Interviewer: The starting design is a nanobody, numbered sequentially rather than by an antibody scheme, against a phasin domain-containing protein from Chlorogloeopsis.

Target: MHKISNQSIQQSIQHSLLAQKHGDLVFTCGKSLQKHENQTIQEYGSFIEEYSQIIQQYAQESLMYSQLLIYAQNSTMIYSKAVEAHAKAAKAYGMAMRMYKQVVEMIIKGV

Starting nanobody: QVQLVESGGGLVQAGGTLKLSCAASGSTSGILRMAWYRQAPGKQRELVASIFFDGLTNYADSVKGRFTISKDNAENTLYLRMNSLKPEDTAVYYCKAAKYLGGRIYNYWGQGTQVTVSS

In silico complex, binder last:
Amino acid sequence: MHKISNQSIQQSIQHSLLAQKHGDLVFTCGKSLQKHENQTIQEYGSFIEEYSQIIQQYAQESLMYSQLLIYAQNSTMIYSKAVEAHAKAAKAYGMAMRMYKQVVEMIIKGV
Amino acid sequence: QVQLVESGGGLVQAGGTLKLSCAASGSTSGILRMAWYRQAPGKQRELVASIFFDGLTNYADSVKGRFTISKDNAENTLYLRMNSLKPEDTAVYYCKAAKYLGGRIYNYWGQGTQVTVSS
């Protein structure tokens, strides 16, 4: 009962890979907004790109700890670190996407 | 308006440590992001580290693992703890705050504090 199941380890790996995809999406969104003529929209794009760097950093950290669990299935500390890193990546993704949604609304209504 | 005042710069030997402070005053509600930038003579101003209102931080690759950004929200003070300083860290360090107000972002800069790292 002290081992983390193989299914939980595989789910942790899959969540980390999804976070990497979120980072790639946010990067693309940020770069796209930086091409806009409006300087406030450009600045939002720069912030969103910074969030993509944060997402990628924590997604990579989460993946590393998830893969380490393959060899340390009784380590609740390694599992906790994987979950914590994923949570930080998800927080950054949520904030970036909220910011992006606000900027898209500005563009649609006309700046 | 937001006023930013940096302090804590100085001369230090390579391998040394410094802690910079940036006191924010005035209308500080709505600050979305605070950051440290630096500018060496003849170089463009570059981002060193940033912290968003949600507490998430970002670092330039050149300082990652050596510098730590933090903020004391009660005192409206931004910090940069610089460890393992190198001569290439020599620059004027500037505090920046980005404030969201009325659908726009307003940027405020401090006057800077000199950091000199001798070999």

How does it sit?

Designer: Every structure and binding effect here is computed, not measured. The nanobody lies against target helices. Its CDR2 loop covers the target's Phe47, Glu50, Tyr51 and Ile54 and reaches Lys91, Ala92 and Met95. From CDR1, Arg33 forms a salt bridge with the target's Glu50. CDR3 rests on the target's Tyr44 and Phe47, while its Lys96 and Asn107 engage the target's Glu43.

Interviewer: The first round changes the binder's leucine 56 to phenylalanine. This CDR2 leucine lies against the target's Tyr51, Lys91 and Ala92. Tell me what that does to predicted affinity.

Designer: It raises it, and this becomes the parent sequence. Phe56 keeps those contacts and adds the target's Ile54, Tyr58 and Lys88. The larger ring probably fills the space between helices better, outweighing the contacts that the binder's Asp54 loses with Lys91.

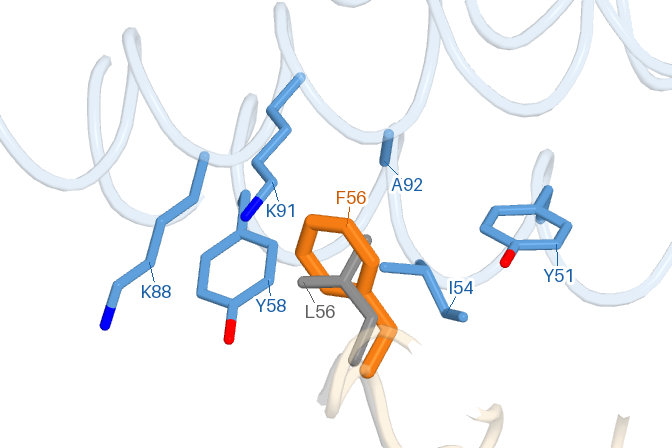
Leucine 56 to phenylalanine among the target's Tyr51, Ile54, Tyr58, Lys88, Lys91 and Ala92, with the old side chain gray, the new orange and target residues blue. Each close-up shows one of several predicted models, with close polar atoms joined by dashes; the discussion ignores those that don't recur across predictions.

Interviewer: Also in CDR2, Ser50 hydrogen-bonds to the target's Glu50. If we changed serine 50 to glycine, would that beat the parent sequence?

Designer: Probably not; it is predicted to fall far short. Glycine makes no lasting contact, and the binder's Asn58 switches its hydrogen bond from the target's Gln53 to Glu50. That apparently cannot replace the serine hydroxyl.

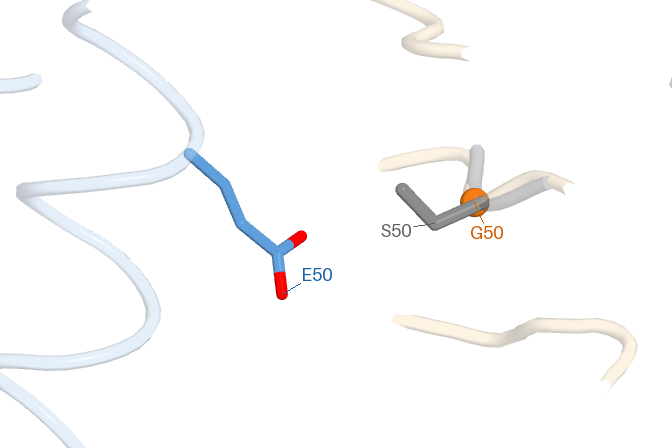
Serine 50 to glycine beside the target's Glu50.

Interviewer: Asp54, in CDR2, hydrogen-bonds to the target's Tyr51 and touches Met95. Is the computed effect of aspartate 54 to glutamate positive, negative or null?

Designer: Strongly negative. Glutamate still touches Met95 but loses the hydrogen bond, and the binder's Asn58 comes off the target's Ile54. The charge is unchanged, so the extra carbon probably misplaces the carboxylate.

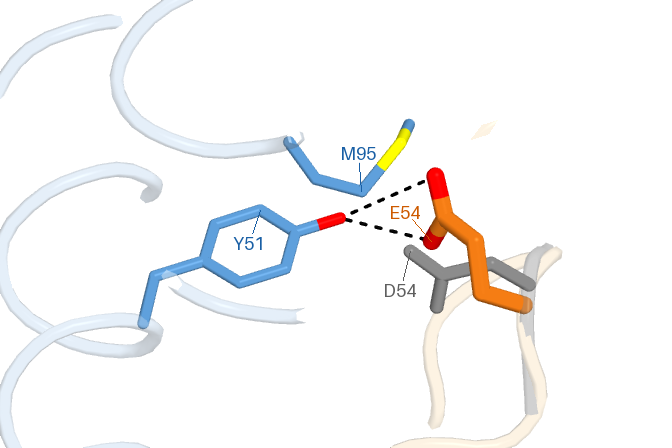
Aspartate 54 to glutamate near the target's Tyr51 and Met95.

Interviewer: Is pairing serine 50 to glycine with aspartate 54 to tyrosine deleterious? Those residues supply hydrogen bonds to the target's Glu50 and Tyr51.

Designer: Yes, severely, in the prediction, and no reliable binding arrangement emerges. Losing both polar anchors could explain it, though this round cannot divide the blame.

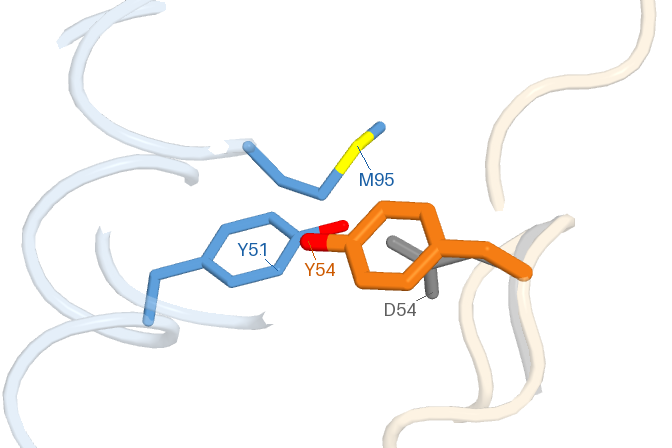
Aspartate 54 to tyrosine near the target's Tyr51 and Met95, overlaid on the parent's pose.

Interviewer: Take aspartate 54 to tyrosine alone, replacing the residue that meets the target's Tyr51 and Met95. Choose a label: beneficial, detrimental or neutral.

Designer: Detrimental, by a large predicted margin. The nanobody shifts, putting Tyr54 against the target's Tyr58 and Lys88. Some contacts appear elsewhere, but the binder's Phe56 leaves Tyr51, Lys91 and Ala92. The ring seems too bulky for the aspartate's place.

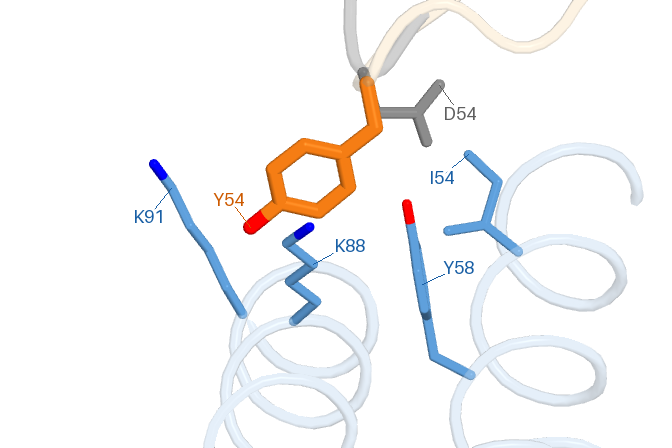
Aspartate 54 to tyrosine near the target's Ile54, Tyr58, Lys88 and Lys91, with the old binder overlaid on the new pose.

Interviewer: In CDR3, Leu101 has no consistent target contact and Arg104 only grazes the target's Thr40. What do leucine 101 to alanine and arginine 104 to lysine together do to modelled affinity?

Designer: They raise it, and both join the parent sequence. Ala101 is still away from the target and Lys104 still just brushes Thr40, so the contacts don't explain the gain, and neither change can be credited alone.

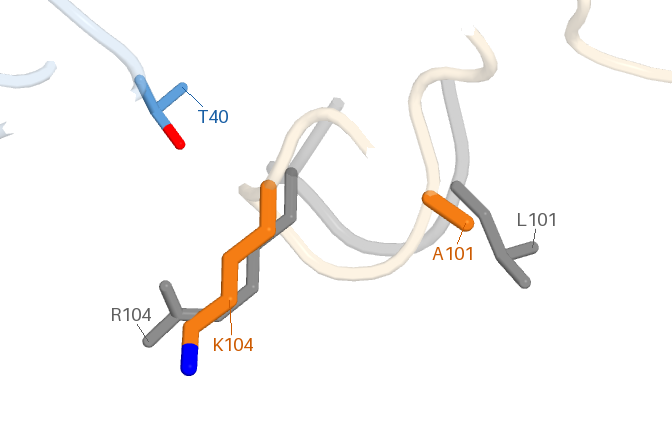
Leucine 101 to alanine and arginine 104 to lysine, with the target's Thr40.

Interviewer: Suppose we combine aspartate 54 to tyrosine with threonine 57 to isoleucine. Asp54 holds the target's Tyr51, while Thr57, also in CDR2, skims the target's Ile54. Would that outdo the parent sequence?

Designer: Probably not; the prediction is far worse, with no dependable placement. Tyr54 is already costly alone, so this says little about isoleucine except that it offers no rescue.

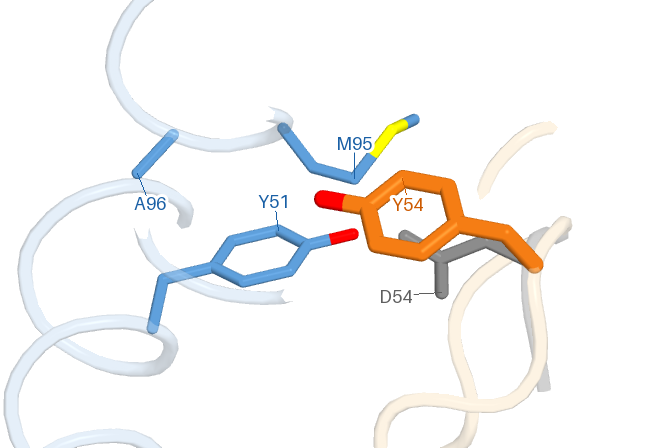
Aspartate 54 to tyrosine near the target's Tyr51, Met95 and Ala96, overlaid on the parent's pose.

Interviewer: Now phenylalanine 52 to tyrosine accompanies aspartate 54 to tyrosine. Beside Asp54's bond to the target's Tyr51, CDR2's Phe52 nestles against Phe47, Glu50, Tyr51 and Ile54. Which way does predicted binding go?

Designer: Sharply down, and the complex is uncertain. An added hydroxyl might crowd that snug site, but Tyr54 could account for the whole loss.

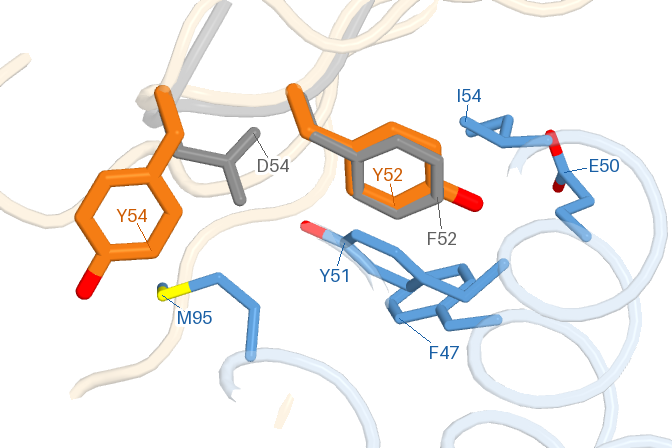
Phenylalanine 52 to tyrosine and aspartate 54 to tyrosine near the target's Phe47, Glu50, Tyr51, Ile54 and Met95, overlaid on the parent's pose.

Interviewer: Is serine 50 to arginine harmful, given the serine's hydrogen bond to the target's Glu50?

Designer: Yes, it is expected to be very harmful, and the nanobody's position becomes doubtful. Arginine complements glutamate in charge, but probably lacks room here. With the glycine result, this suggests a need for a small hydrogen-bond donor.

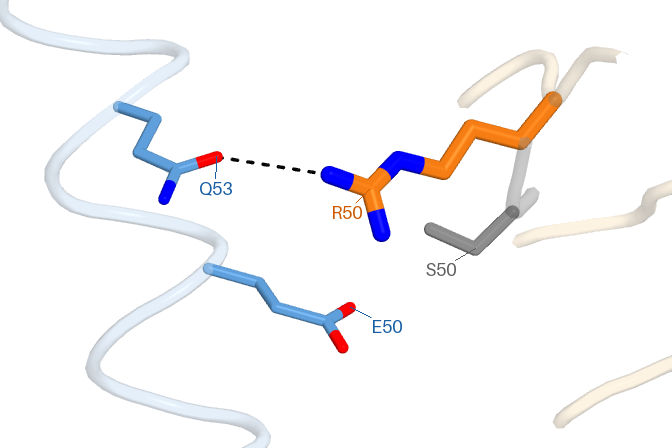
Serine 50 to arginine near the target's Glu50 and Gln53.

Interviewer: How would you label arginine 33 to valine together with serine 50 to arginine? CDR1's Arg33 lies on the target's Phe47 and pairs with Glu50, which Ser50 also holds.

Designer: Heavily detrimental in the model, without a trustworthy pose. An arginine at 50 apparently cannot substitute for the two original partners of Glu50. Valine's own cost remains unknown.

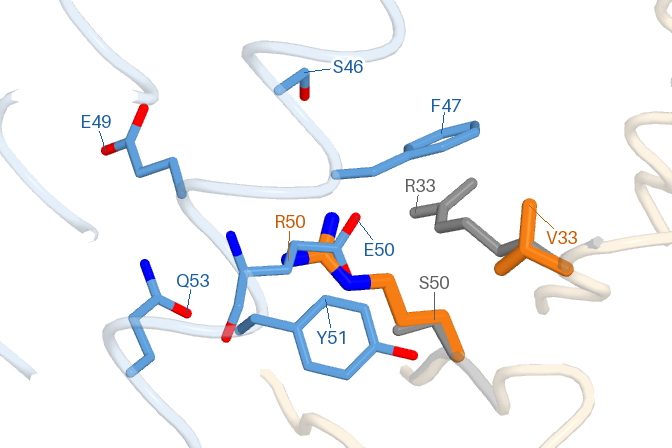
Arginine 33 to valine and serine 50 to arginine near the target's Phe47, Glu50 and Gln53, overlaid on the parent's pose.

Interviewer: CDR2's Asn58 hydrogen-bonds to the target's Gln53 and touches Ile54. Tell me what asparagine 58 to proline does.

Designer: It lowers predicted affinity greatly, leaving no clear docking. Proline lacks the side-chain amide and restricts the backbone, so it may both remove the bond and distort the strand.

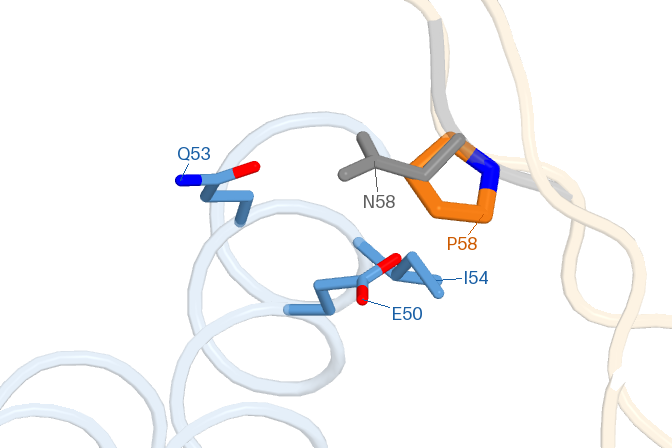
Asparagine 58 to proline near the target's Glu50, Gln53 and Ile54, overlaid on the parent's pose.

Interviewer: In the parent sequence, CDR1's Leu32 rests on the target's Tyr44 and Phe47. Would leucine 32 to tyrosine bind better?

Designer: Probably not; it is computed to be much worse, and its placement is unreliable. A longer, rigid ring may not fit where leucine tucks against those aromatics.

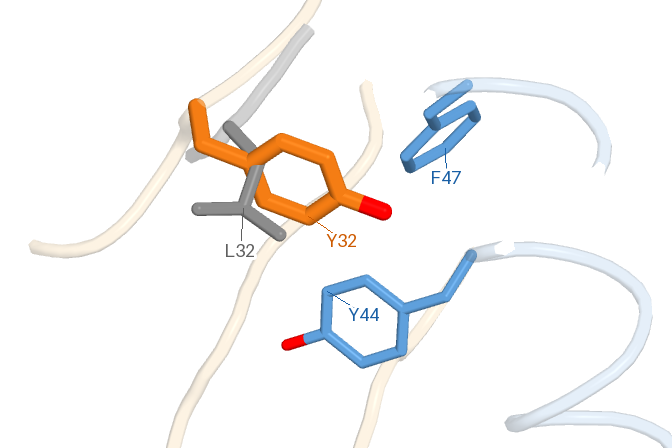
Leucine 32 to tyrosine near the target's Tyr44 and Phe47, overlaid on the parent's pose.

Interviewer: Is aspartate 54 to isoleucine positive, negative or null, at the position contacting the target's Tyr51 and Met95?

Designer: Strongly negative by prediction, with no settled complex. Isoleucine might suit methionine, but its side chain cannot hydrogen-bond. Together with glutamate and tyrosine, it points to a short, precisely placed acceptor for Tyr51.

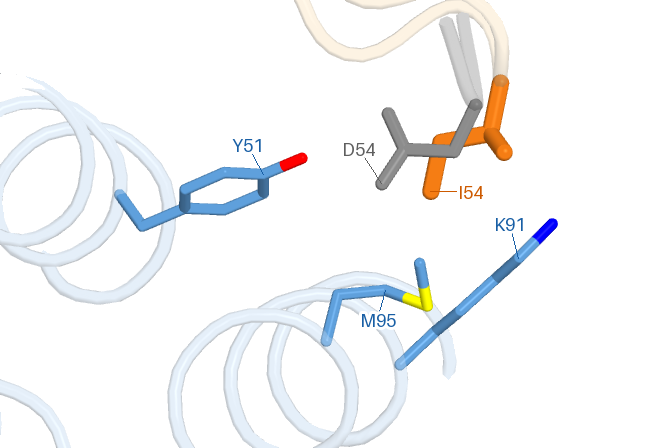
Aspartate 54 to isoleucine near the target's Tyr51, Lys91 and Met95, overlaid on the parent's pose.

Interviewer: Is serine 50 to threonine plus phenylalanine 56 to tyrosine deleterious? Ser50 bonds to the target's Glu50, and Phe56 sits among Tyr51, Ile54, Tyr58, Lys88, Lys91 and Ala92.

Designer: Yes, the predicted loss is large and the geometry uncertain. Threonine adds a methyl and tyrosine a hydroxyl. Either could crowd a close fit, and this round cannot say which.

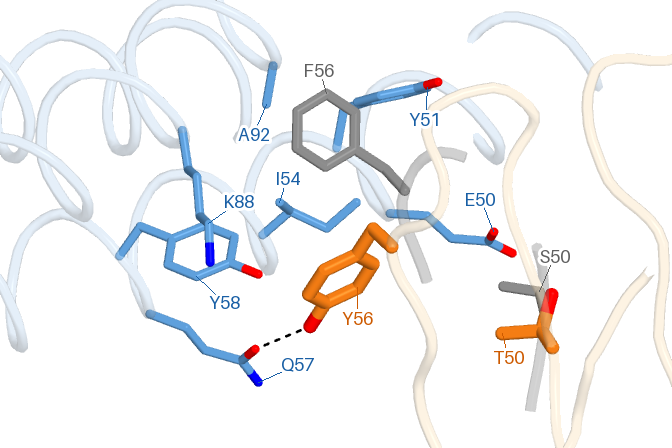
Serine 50 to threonine and phenylalanine 56 to tyrosine near the target's Glu50, Tyr51, Ile54, Tyr58, Lys88 and Ala92.

Interviewer: CDR2's Phe53 leans on the target's Met95. Choose a label for phenylalanine 53 to valine.

Designer: Neutral; predicted binding is about the same, and the parent sequence keeps phenylalanine. Valine has no persistent target contact, so the ring's contact with Met95 seems to contribute little.

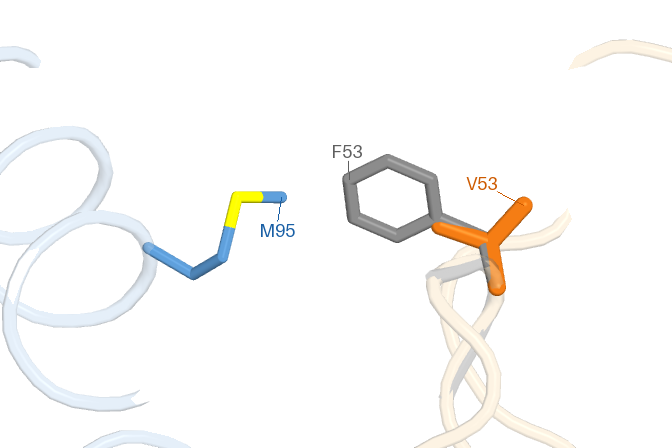
Phenylalanine 53 to valine beside the target's Met95.

Interviewer: CDR3's Ile105 presses against the target's Thr40, Glu43, Tyr44 and Phe47, and makes a backbone hydrogen bond with Thr40. What does isoleucine 105 to glutamine do?

Designer: It lowers expected affinity steeply, and no convincing pose remains. A flexible, polar amide is probably a poor replacement for a branched hydrocarbon on this partly aromatic patch.

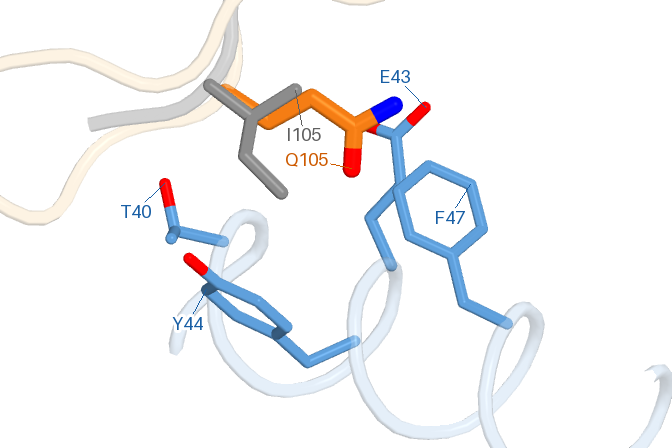
Isoleucine 105 to glutamine near the target's Thr40, Glu43, Tyr44 and Phe47, overlaid on the parent's pose.

Interviewer: Tyr100, in CDR3, lies against the target's Tyr44. Would tyrosine 100 to valine beat the parent sequence?

Designer: Most likely, yes; predicted binding improves, and the change is kept. Valine hardly reaches Tyr44, but the binder's Gly103 gains a backbone hydrogen bond to it, and Leu32 now contacts the target's Met99. The smaller residue may let the loops settle closer.

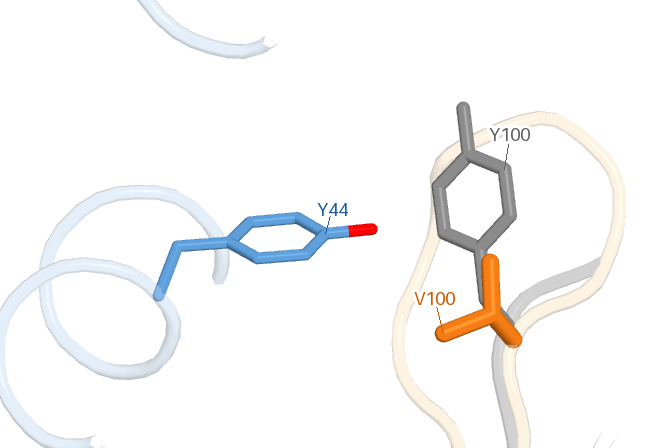
Tyrosine 100 to valine beside the target's Tyr44.

Interviewer: Which design comes out best overall?

Designer: That one, carrying Phe56, Val100, Ala101 and Lys104. It is predicted to bind far better than the start, with a confidently modelled interface.

Final nanobody: QVQLVESGGGLVQAGGTLKLSCAASGSTSGILRMAWYRQAPGKQRELVASIFFDGFTNYADSVKGRFTISKDNAENTLYLRMNSLKPEDTAVYYCKAAKVAGGKIYNYWGQGTQVTVSS

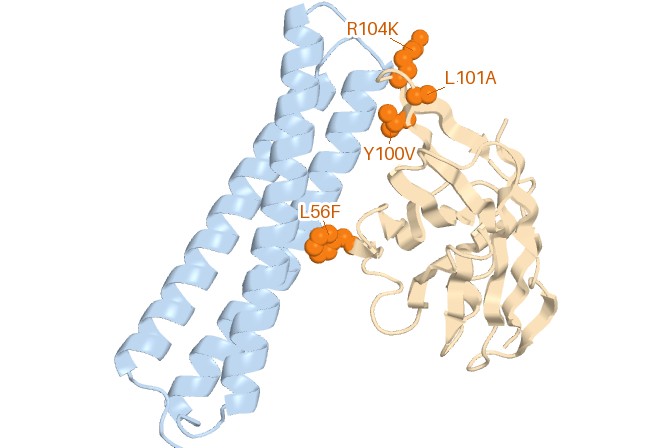
The whole final complex, with the target pale blue, the binder pale orange and side chains that differ from the start as orange spheres.

Interviewer: What does this target want from a binder?

Designer: The predictions favor hydrophobic packing framed by closely fitted polar contacts. On the binder, Phe56 fills the space between the target's Tyr51, Tyr58 and Ala92, while Leu32, Phe52 and Ile105 gather around the target's Phe47. The target's Glu50 takes a positive charge from Arg33 and a small hydroxyl from Ser50. Its Tyr51 takes the short carboxylate of Asp54, and its Gln53 the amide of Asn58. Lys96 and Asn107 hold its Glu43, though neither is varied here.

Binder position 53 tolerates a smaller side chain, and position 100 prefers valine to tyrosine. The predictions argue against replacing Ser50 or Asp54, even with glutamate at 54, and against tyrosine at 32, proline at 58 or a polar glutamine at 105.